Binder Variants Against a Bacillales DNA Polymerase III

A glutamate, its negative charge set among aromatic rings and methionines, marked the helical face of this site. The target was DNA polymerase III from Bacillales, an enzyme of chromosome replication, and the sequence may represent just one domain.

Target sequence: MELYHYVGYQQDSNEYINPEQAMKHGLNISTKTGSYTNGGRLFSKVTEKYRPLRAPTWIDFGQAIGAEFTEPSKPYFKFPIFTNKILIFNREISSDLFAYMEDDYMKEETGGGYFTKGLPTKETLVKQYWESMISIEDYLANRPYENAEILIFMTVPPEILEFIE

Starting minibinder, 88 residues: SMRAVLRHIRFLREVGGATPQGFKIAAQRQKSRFRRIMAAGGDRDLLEILLDVVKLYYNALKELGNPELEEYAEQFKELAEKIEEELS

Modelled complex:
């Protein structure tokens, strides 16, 4: 089974993914030359307070690489499942937490609350986010929710990495 | 304002949300918000806030100018028009 990392339009202004650096050194946050990697660090600040005891110690959202089960628009990276340091979360919940990050970032421009009006509390969503955490094997067997957020918590080795354009 | 649009673009880039999947999810969320507001009686203040948010996304997409994202710009434009119709 193979996973896909989307590159897409961001490539023109996009300093998030450099195919030459990733193909040489592997795909990780550090090979996203010029990228804004603060998203993972900001997400950690939202979620860490309710980290469950069962959560593996190697989870670091600031170092995570996203992936998809289905082939995206070109260009993209493709690689096989190669590690047990992969976790699945419910993408609908992470999307709602994203809205709380939007509110905080845009507070001066909007006064707060613009993106999150009508959502559950941040605390409720964070607890639900951690509860959604599941292994890739169990996700594929049970499909407990439709929209998977696939996070890889280590470098994708260059030896297994394929760039498709 | 242009300041708000440019800051929103910066946020979306920083979190990796300025992608087709990012805008698809954002559009789905704003459409769901619209449906919930209308089902609850169409509160005018909530519709005005939602319209502002939808316009921020639309203007971000126009400023980015990416042809691959045009289908999402059209979705936000259509939603803004529906909200404006309800407010008129």
């Amino acid at each position: 089974m193979e996973l896909y990392h989307y590159v897409g339009y961001q490539q023109d202004s996009n300093e998030y993914i450099n195919p030459e650096q990733a193909m040489k050194h592997g795909l990780n946050i550090s090979t996203k030359t010029g990228s804004y990697t603060n998203g993972g660090r900001l997400f950690s600040k939202v979620t860490e307070k309710y980290r469950p005891l069962r959560a593996p110690t190697w989870i670091d959202f600031g170092q995570a690489i996203g992936a998809e089960f289905t082939e995206p628009s070109k260009p993209y990276f493709k690689f096989p499942i190669f590690t047990n340091k992969i976790l699945i979360f419910n993408r609908e919940i992470s999307s709602d937490l994203f809205a709380y990050m939007e509110d905080d970032y845009m507070k001066e421009e909007t006064g707060g609350g613009y993106f999150t009006k009508g959502l559950p509390t941040k605390e409720t969503l964070v607890k639900q986010y951690w509860e959604s955490m599941i292994s890739i094997e169990d996700y594929l067997a049970n499909r407990p929710y439709e929209n998977a957020e696939i996070l890889i918590f280590m470098t994708v080795p260059p030896e297994i990495l394929e760039f498709i354009e | 304002s242009m300041r708000a649009v440019l800051r929103h673009i910066r946020f979306l880039r920083e979190v990796g949300g300025a992608t087709p999947q990012g805008f698809k999810i954002a559009a789905q969320r704003q459409k769901s918000r619209f449906r919930r507001i209308m089902a609850a009686g169409g509160d005018r203040d909530l519709l005005e806030i939602l319209l502002d948010v939808v316009k921020l996304y639309y203007n971000a997409l126009k400023e980015l100018g990416n042809p691959e994202l045009e289908e999402y710009a059209e979705q936000f434009k259509e939603l803004a028009e529906k909200i404006e119709e309800e407010l008129s």

None of these binders was made or assayed, so every structure and outcome is a prediction. Each step applied mutations to the best design so far, called the template, and was judged against it. Mutations are always in the binder, and the target's residues are labelled as such.

1. Leu56Ile+Asn66Trp changed a helix 3 leucine that grazed target Phe115 and a loop asparagine resting on target Tyr9. By the model's reckoning, the variant bound about as well as the template, which was kept. Ile56 stayed peripheral, while Trp66 reached target Tyr9 and Asn14. The binder shifted and traded salt bridges, so gains and losses may have cancelled.

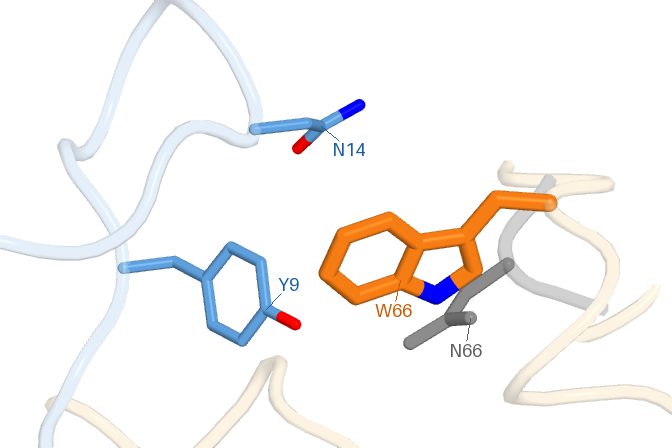
Asn66Trp beside target Tyr9 and Asn14, with the old side chain gray, the new one orange and target residues blue. Here and below, any dashes link polar atoms that lie close in one sampled model; a bond that most other predictions lack is treated as absent in the text.

2. Gly16Asp+Tyr57Arg replaced a loop glycine without lasting contacts and a helix 3 tyrosine that hydrogen-bonded to target Glu102 and leaned on target Phe115. The predicted consequence for complex formation was a large loss. Asp16 paired with target Lys32 and Arg57 with target Glu102, but the binder moved and position 57 left target Phe115. The new salt bridges apparently could not repay the lost packing or glycine's backbone freedom.

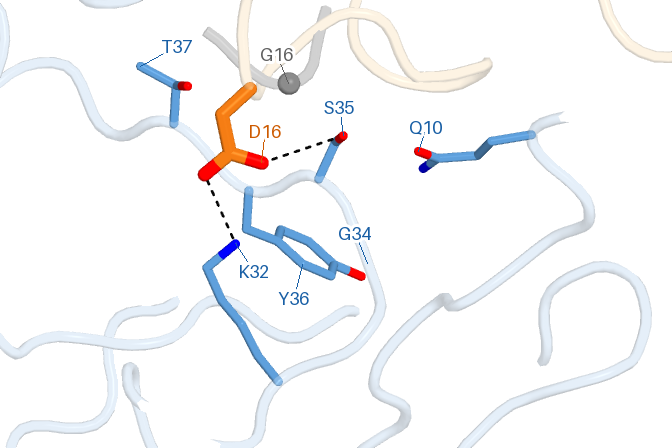
Gly16Asp with target Lys32, Ser35 and Thr37.

3. Phe11Glu+Leu56Trp altered the helix 1 ring lying against target Met101, Glu102 and Tyr105, along with the leucine near target Phe115. The binder bearing them was predicted to underperform the template badly and could not be placed reliably. A carboxylate beside target Glu102 would plausibly be repelled, although the tryptophan's bulk might also have interfered.

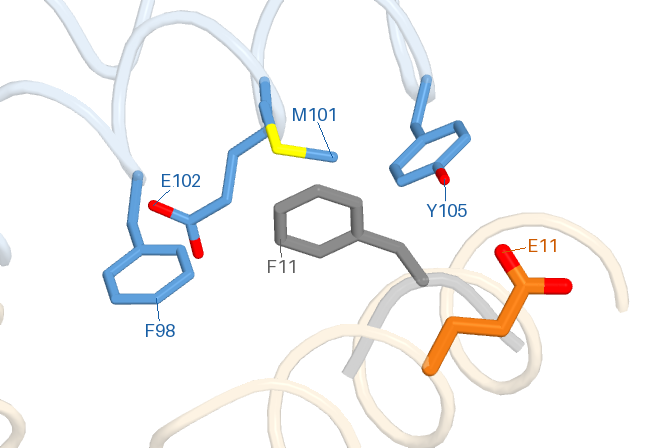
Phe11Glu among target Phe98, Met101, Glu102 and Tyr105.

4. Phe11Leu+Arg36Glu exchanged the same ring for a smaller hydrophobe and reversed the charge of a helix 2 arginine that brushed target Leu119. The model judged this a far weaker binder, with no dependable docked position. Leucine may have filled the ring's space poorly, or Glu36 may have suited this acidic face badly.

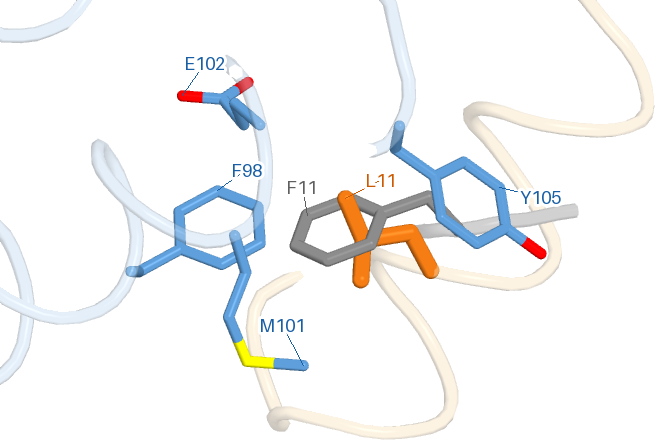
Phe11Leu with target Phe98, Met101, Glu102 and Tyr105.

5. Glu14Val+Ala18Met changed a helix 1 glutamate, hydrogen-bonded to target Tyr105 and through its backbone to target Gly39, and a loop alanine with no regular partner. The computed effect on binding was a large loss, and the complex's geometry became uncertain. Valine cannot make a side-chain hydrogen bond and favors helices less, which may have mattered, though Met18 could share the blame.

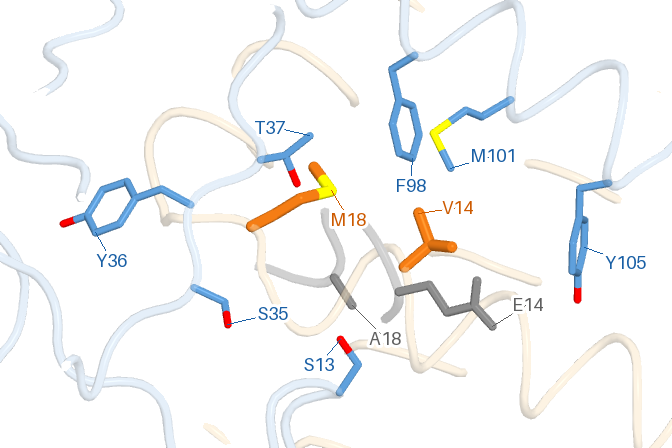
Glu14Val+Ala18Met with target Thr37, Phe98, Met101 and Tyr105.

6. Phe11Met+Arg29Glu replaced the ring over target Glu102 and a helix 2 arginine that touched target Ser95 and formed a salt bridge with target Asp96. This binder fell far below the template in the prediction, without a convincing placement. Glu29 probably turned attraction into repulsion, and flexible methionine may have been a poor substitute for a flat ring.

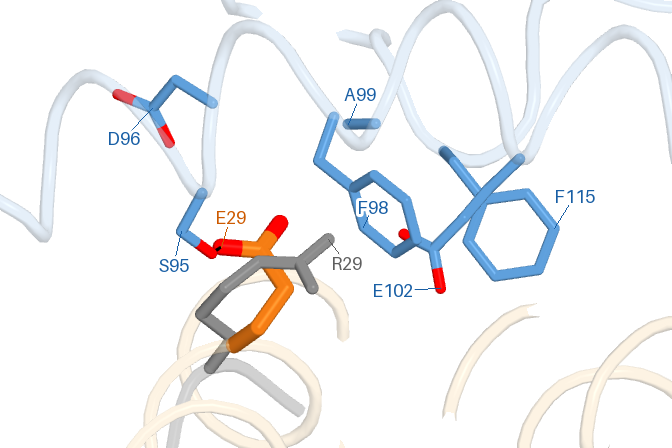
Arg29Glu near target Ser95, Asp96 and Glu102.

7. Gln21Asn+Val53Phe shortened a helix 2 glutamine lying against target Glu68 and enlarged a helix 3 valine seated on target Tyr114 and Phe115. As modelled, the variant bound more weakly. Asn21 met target Tyr6 instead, and Phe53 contacted target Glu102 and Phe115 but not Tyr114. The binder shifted, perhaps to accommodate the larger side chain.

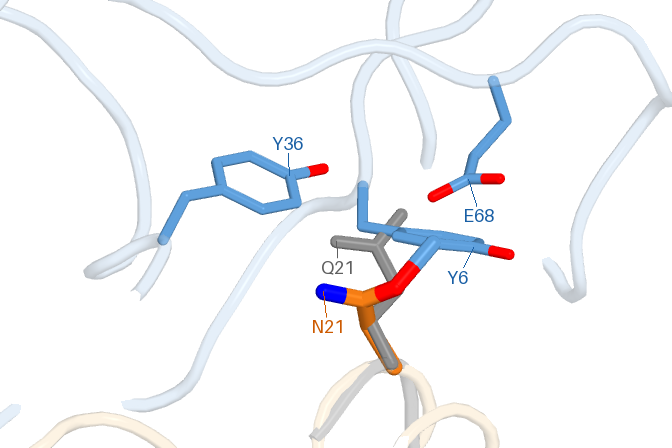
Gln21Asn with target Tyr6, Tyr36 and Glu68, the template overlaid on the variant's pose.

8. Phe11Leu+Arg33Glu again removed the ring beside target Met101, Glu102 and Tyr105, now with a helix 2 arginine that hydrogen-bonded to the backbone of target Tyr114. For complex formation, the prediction was a large loss, and no trustworthy arrangement emerged. A glutamate side chain cannot donate that hydrogen bond, but the shared result with step 4 also cast suspicion on Leu11.

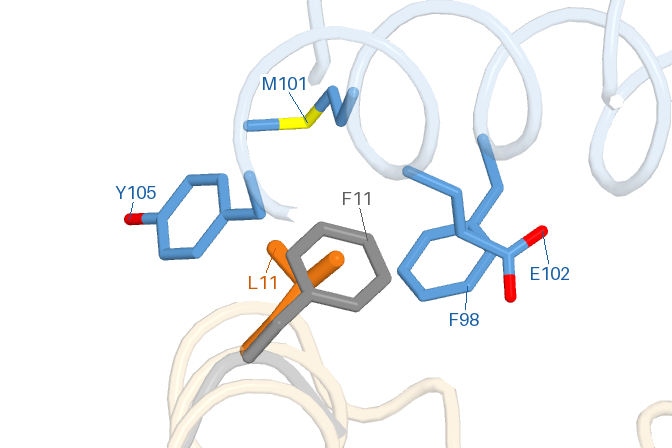
Phe11Leu facing target Phe98, Met101, Glu102 and Tyr105.

9. Val15Phe+Gly16Asn enlarged a helix 1 valine touching target Gly39 and Phe98, and the unengaged glycine after it. The resulting binder was predicted to trail the template by a wide margin. Phe15 spread over target Thr37, Leu42, Phe98 and Met101, while Asn16 made only glancing contact. The binder moved and its Arg3 lost salt bridges to target Glu108 and Glu109, suggesting that local packing came at the expense of overall fit.

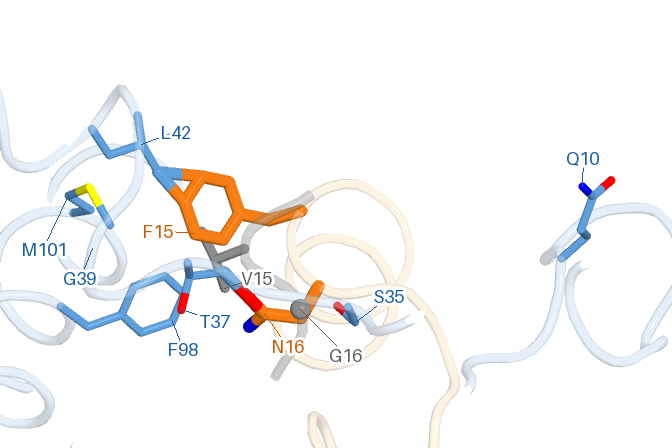
Val15Phe+Gly16Asn with target Thr37, Gly39, Leu42, Phe98 and Met101.

10. Arg7Phe+Phe11Glu changed the ring over target Glu102 and another helix 1 residue. Binder Arg7 had lain along target Tyr105, Met106 and Glu109, hydrogen-bonding to the tyrosine's backbone and pairing with the glutamate. By the model's estimate, binding was far weaker, with no reliable pose. Removing a positive charge and adding a negative one probably suited this acidic helix poorly.

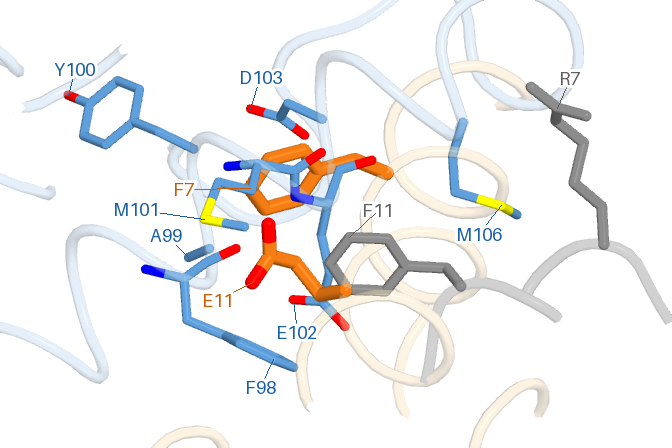
Arg7Phe+Phe11Glu overlaid on the template's pose, with target Phe98, Met101, Glu102 and Met106.

11. Arg29Tyr+Asp52Ile replaced the arginine at target Ser95 and Asp96, and a helix 3 aspartate that touched and hydrogen-bonded to target Tyr114. The predicted consequence was a gain in binding, and this variant became the template. Tyr29 lay across target Ser95 and Asp96, hydrogen-bonding to the latter, while Ile52 rested on target Tyr114. Binder Arg33 switched to the backbones of target Phe115 and Lys117 and also met target Leu119. Better packing with less charge to bury may explain the gain, but it belonged to the pair.

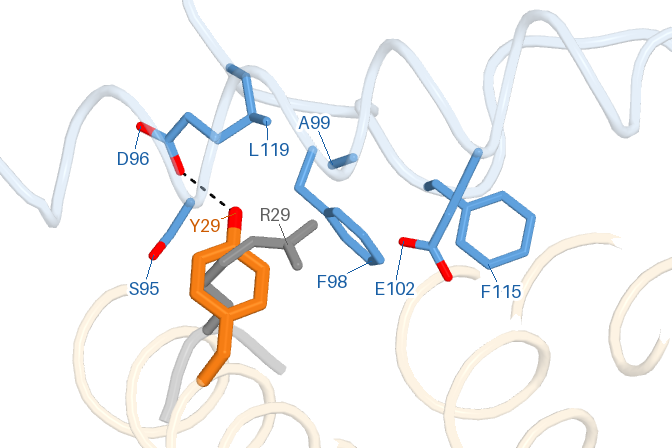
Arg29Tyr with target Ser95, Asp96, Phe98 and Ala99.

12. Arg7Lys+Asn66Asp changed the arginine along target Tyr105, Met106 and Glu109, and a loop asparagine that now lacked a steady partner. The binder bearing them was predicted to perform like the template and was not adopted. Lys7 reproduced the arginine's interactions, and Asp66 only skimmed target Tyr9 and Gln11. Either long, positive side chain seemed adequate at position 7.

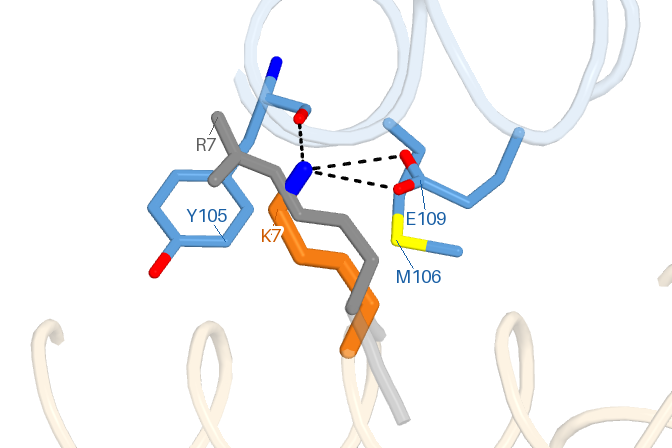
Arg7Lys beside target Tyr105, Met106 and Glu109.

13. Arg13Trp+Leu64Arg altered residues in helices 1 and 3, neither in sustained contact with the target. The model rated the variant a far weaker binder and could not settle its position. Interface contacts did not explain this, though the binder's own fold may have suffered.

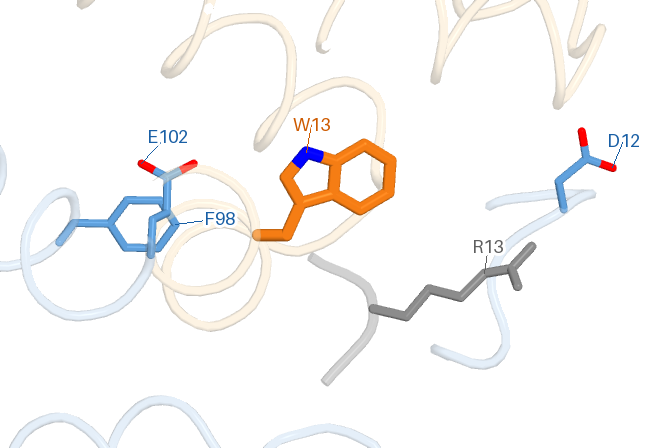
Arg13Trp overlaid on the template's pose, with target Asp12, Phe98 and Glu102.

14. Thr19Gln+Pro20Thr changed the junction of the loop and helix 2, where neither residue held a persistent target contact in this template. The computed result was a large loss of binding, with no well-defined complex. Lost contacts offered no explanation, but threonine followed by proline often starts a helix, so the pair may have been structural.

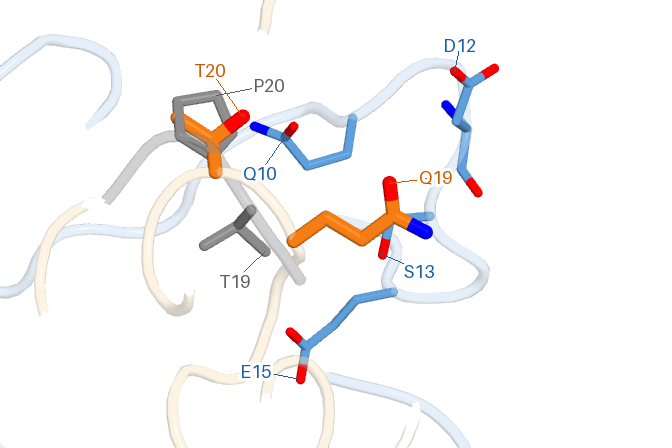
Thr19Gln+Pro20Thr overlaid on the template's pose, with target Gln10, Asp12, Ser13 and Glu15.

15. Arg7Lys+Ile49Asn revisited the arginine paired with target Glu109 and replaced a helix 3 isoleucine lying on target Tyr114 and Lys117. This binder outperformed the template in the prediction and took its place. Lys7 preserved the old interactions, while Asn49 stayed against target Lys117 and hydrogen-bonded to the backbone of target Tyr114. Binder Thr19 also settled onto target Tyr6 and Tyr9. Step 12 hinted that Lys7 was neutral, but neither mutation was tried alone.

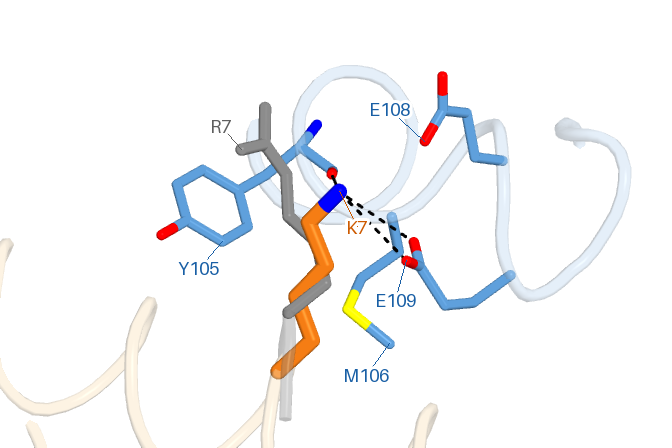
Arg7Lys with target Tyr105, Met106, Glu108 and Glu109.

16. Val53Ala+Tyr57Lys trimmed the valine on target Tyr114 and Phe115 and replaced the tyrosine hydrogen-bonded to target Glu102. By the model's reckoning, binding was weaker. Ala53 reached only target Phe115, and Lys57 formed a salt bridge with target Glu102, which lost its hydrogen bond to binder His8. As in step 2, a charged partner for this glutamate may have cost more in shed water than it returned, though reduced packing could also account for the loss.

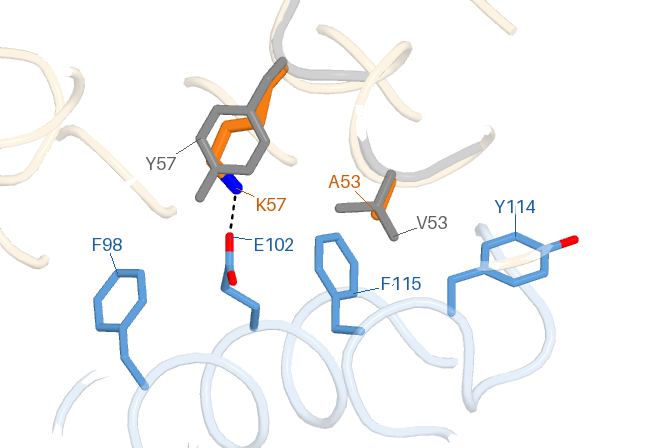
Val53Ala+Tyr57Lys with target Phe98, Glu102, Tyr114 and Phe115.

17. Tyr29Arg+Leu46His reverted the tyrosine on target Ser95 and Asp96 and changed a helix 3 leucine touching target Lys117. The predicted effect on complex formation was a large loss. His46 kept that contact, but Arg29 paired with target Glu102 rather than Asp96. Binder Ser32 lost its hydrogen bond to target Glu92, and binder Arg33 left target Leu119. Together with step 11, this suggested a preference for tyrosine, without clearing His46.

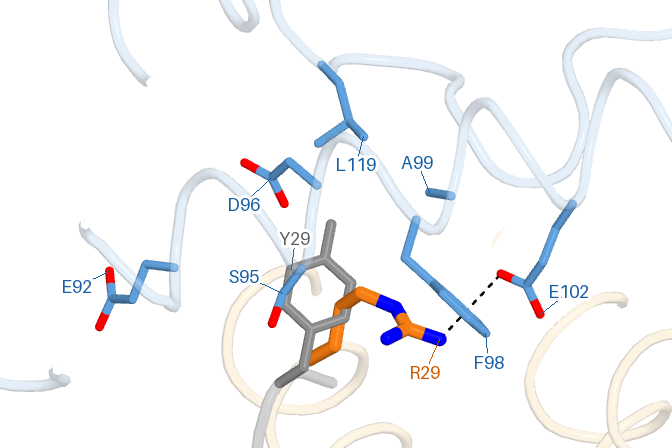
Tyr29Arg among target Ser95, Asp96, Phe98 and Glu102.

18. Leu12Ile+Arg13Tyr changed a helix 1 leucine resting on target Phe98 and its unengaged neighbor. The binder bearing them was predicted to underperform the template. Ile12 no longer held target Phe98, while Tyr13 found target Gln11. A peripheral contact was probably poor compensation for hydrophobic packing nearer the center.

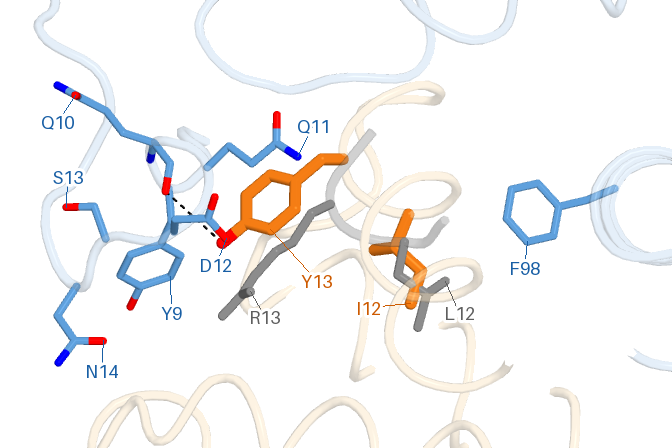
Leu12Ile+Arg13Tyr with target Tyr9, Gln11 and Phe98.

The best design came from step 15 and carried Arg7Lys+Arg29Tyr+Ile49Asn+Asp52Ile. It was predicted to bind far better than the start, with a confidently modelled interface.

Final sequence: SMRAVLKHIRFLREVGGATPQGFKIAAQYQKSRFRRIMAAGGDRDLLENLLIVVKLYYNALKELGNPELEEYAEQFKELAEKIEEELS

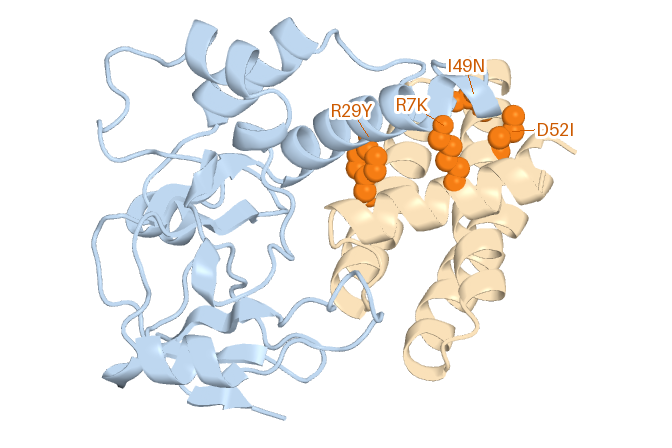
The whole final complex, with the target pale blue, the binder pale orange and side chains differing from the start as orange spheres.

The predictions favored a binder that surrounded target Glu102 with packing and hydrogen bonds. Binder Phe11 covered target Phe98, Met101, Glu102 and Tyr105, while binder His8 and Tyr57 hydrogen-bonded to the glutamate. Moderate-sized hydrophobes suited the neighboring rings: binder Leu12 and Val15 on target Phe98, and binder Ile52 and Val53 on the target's Tyr114 and Phe115 patch.

Farther out, the favored binder offered lysine or arginine at position 7 for target Glu109, glutamate at 14 for target Tyr105, and tyrosine at 29 for target Asp96. Its Arg33 and Asn49 supplied hydrogen bonds to the backbone of the target loop from Tyr114 to Lys117.

Because mutations came in pairs, the cautions remain inferences. The predictions disfavored replacing binder Phe11, putting glutamate at 29, 33 or 36, placing a positive charge at 57, resizing Val53 or enlarging Val15. They also argued against disturbing binder Gly16, Thr19 and Pro20. Extra contacts or salt bridges did not by themselves improve predicted binding, especially when they displaced existing ones.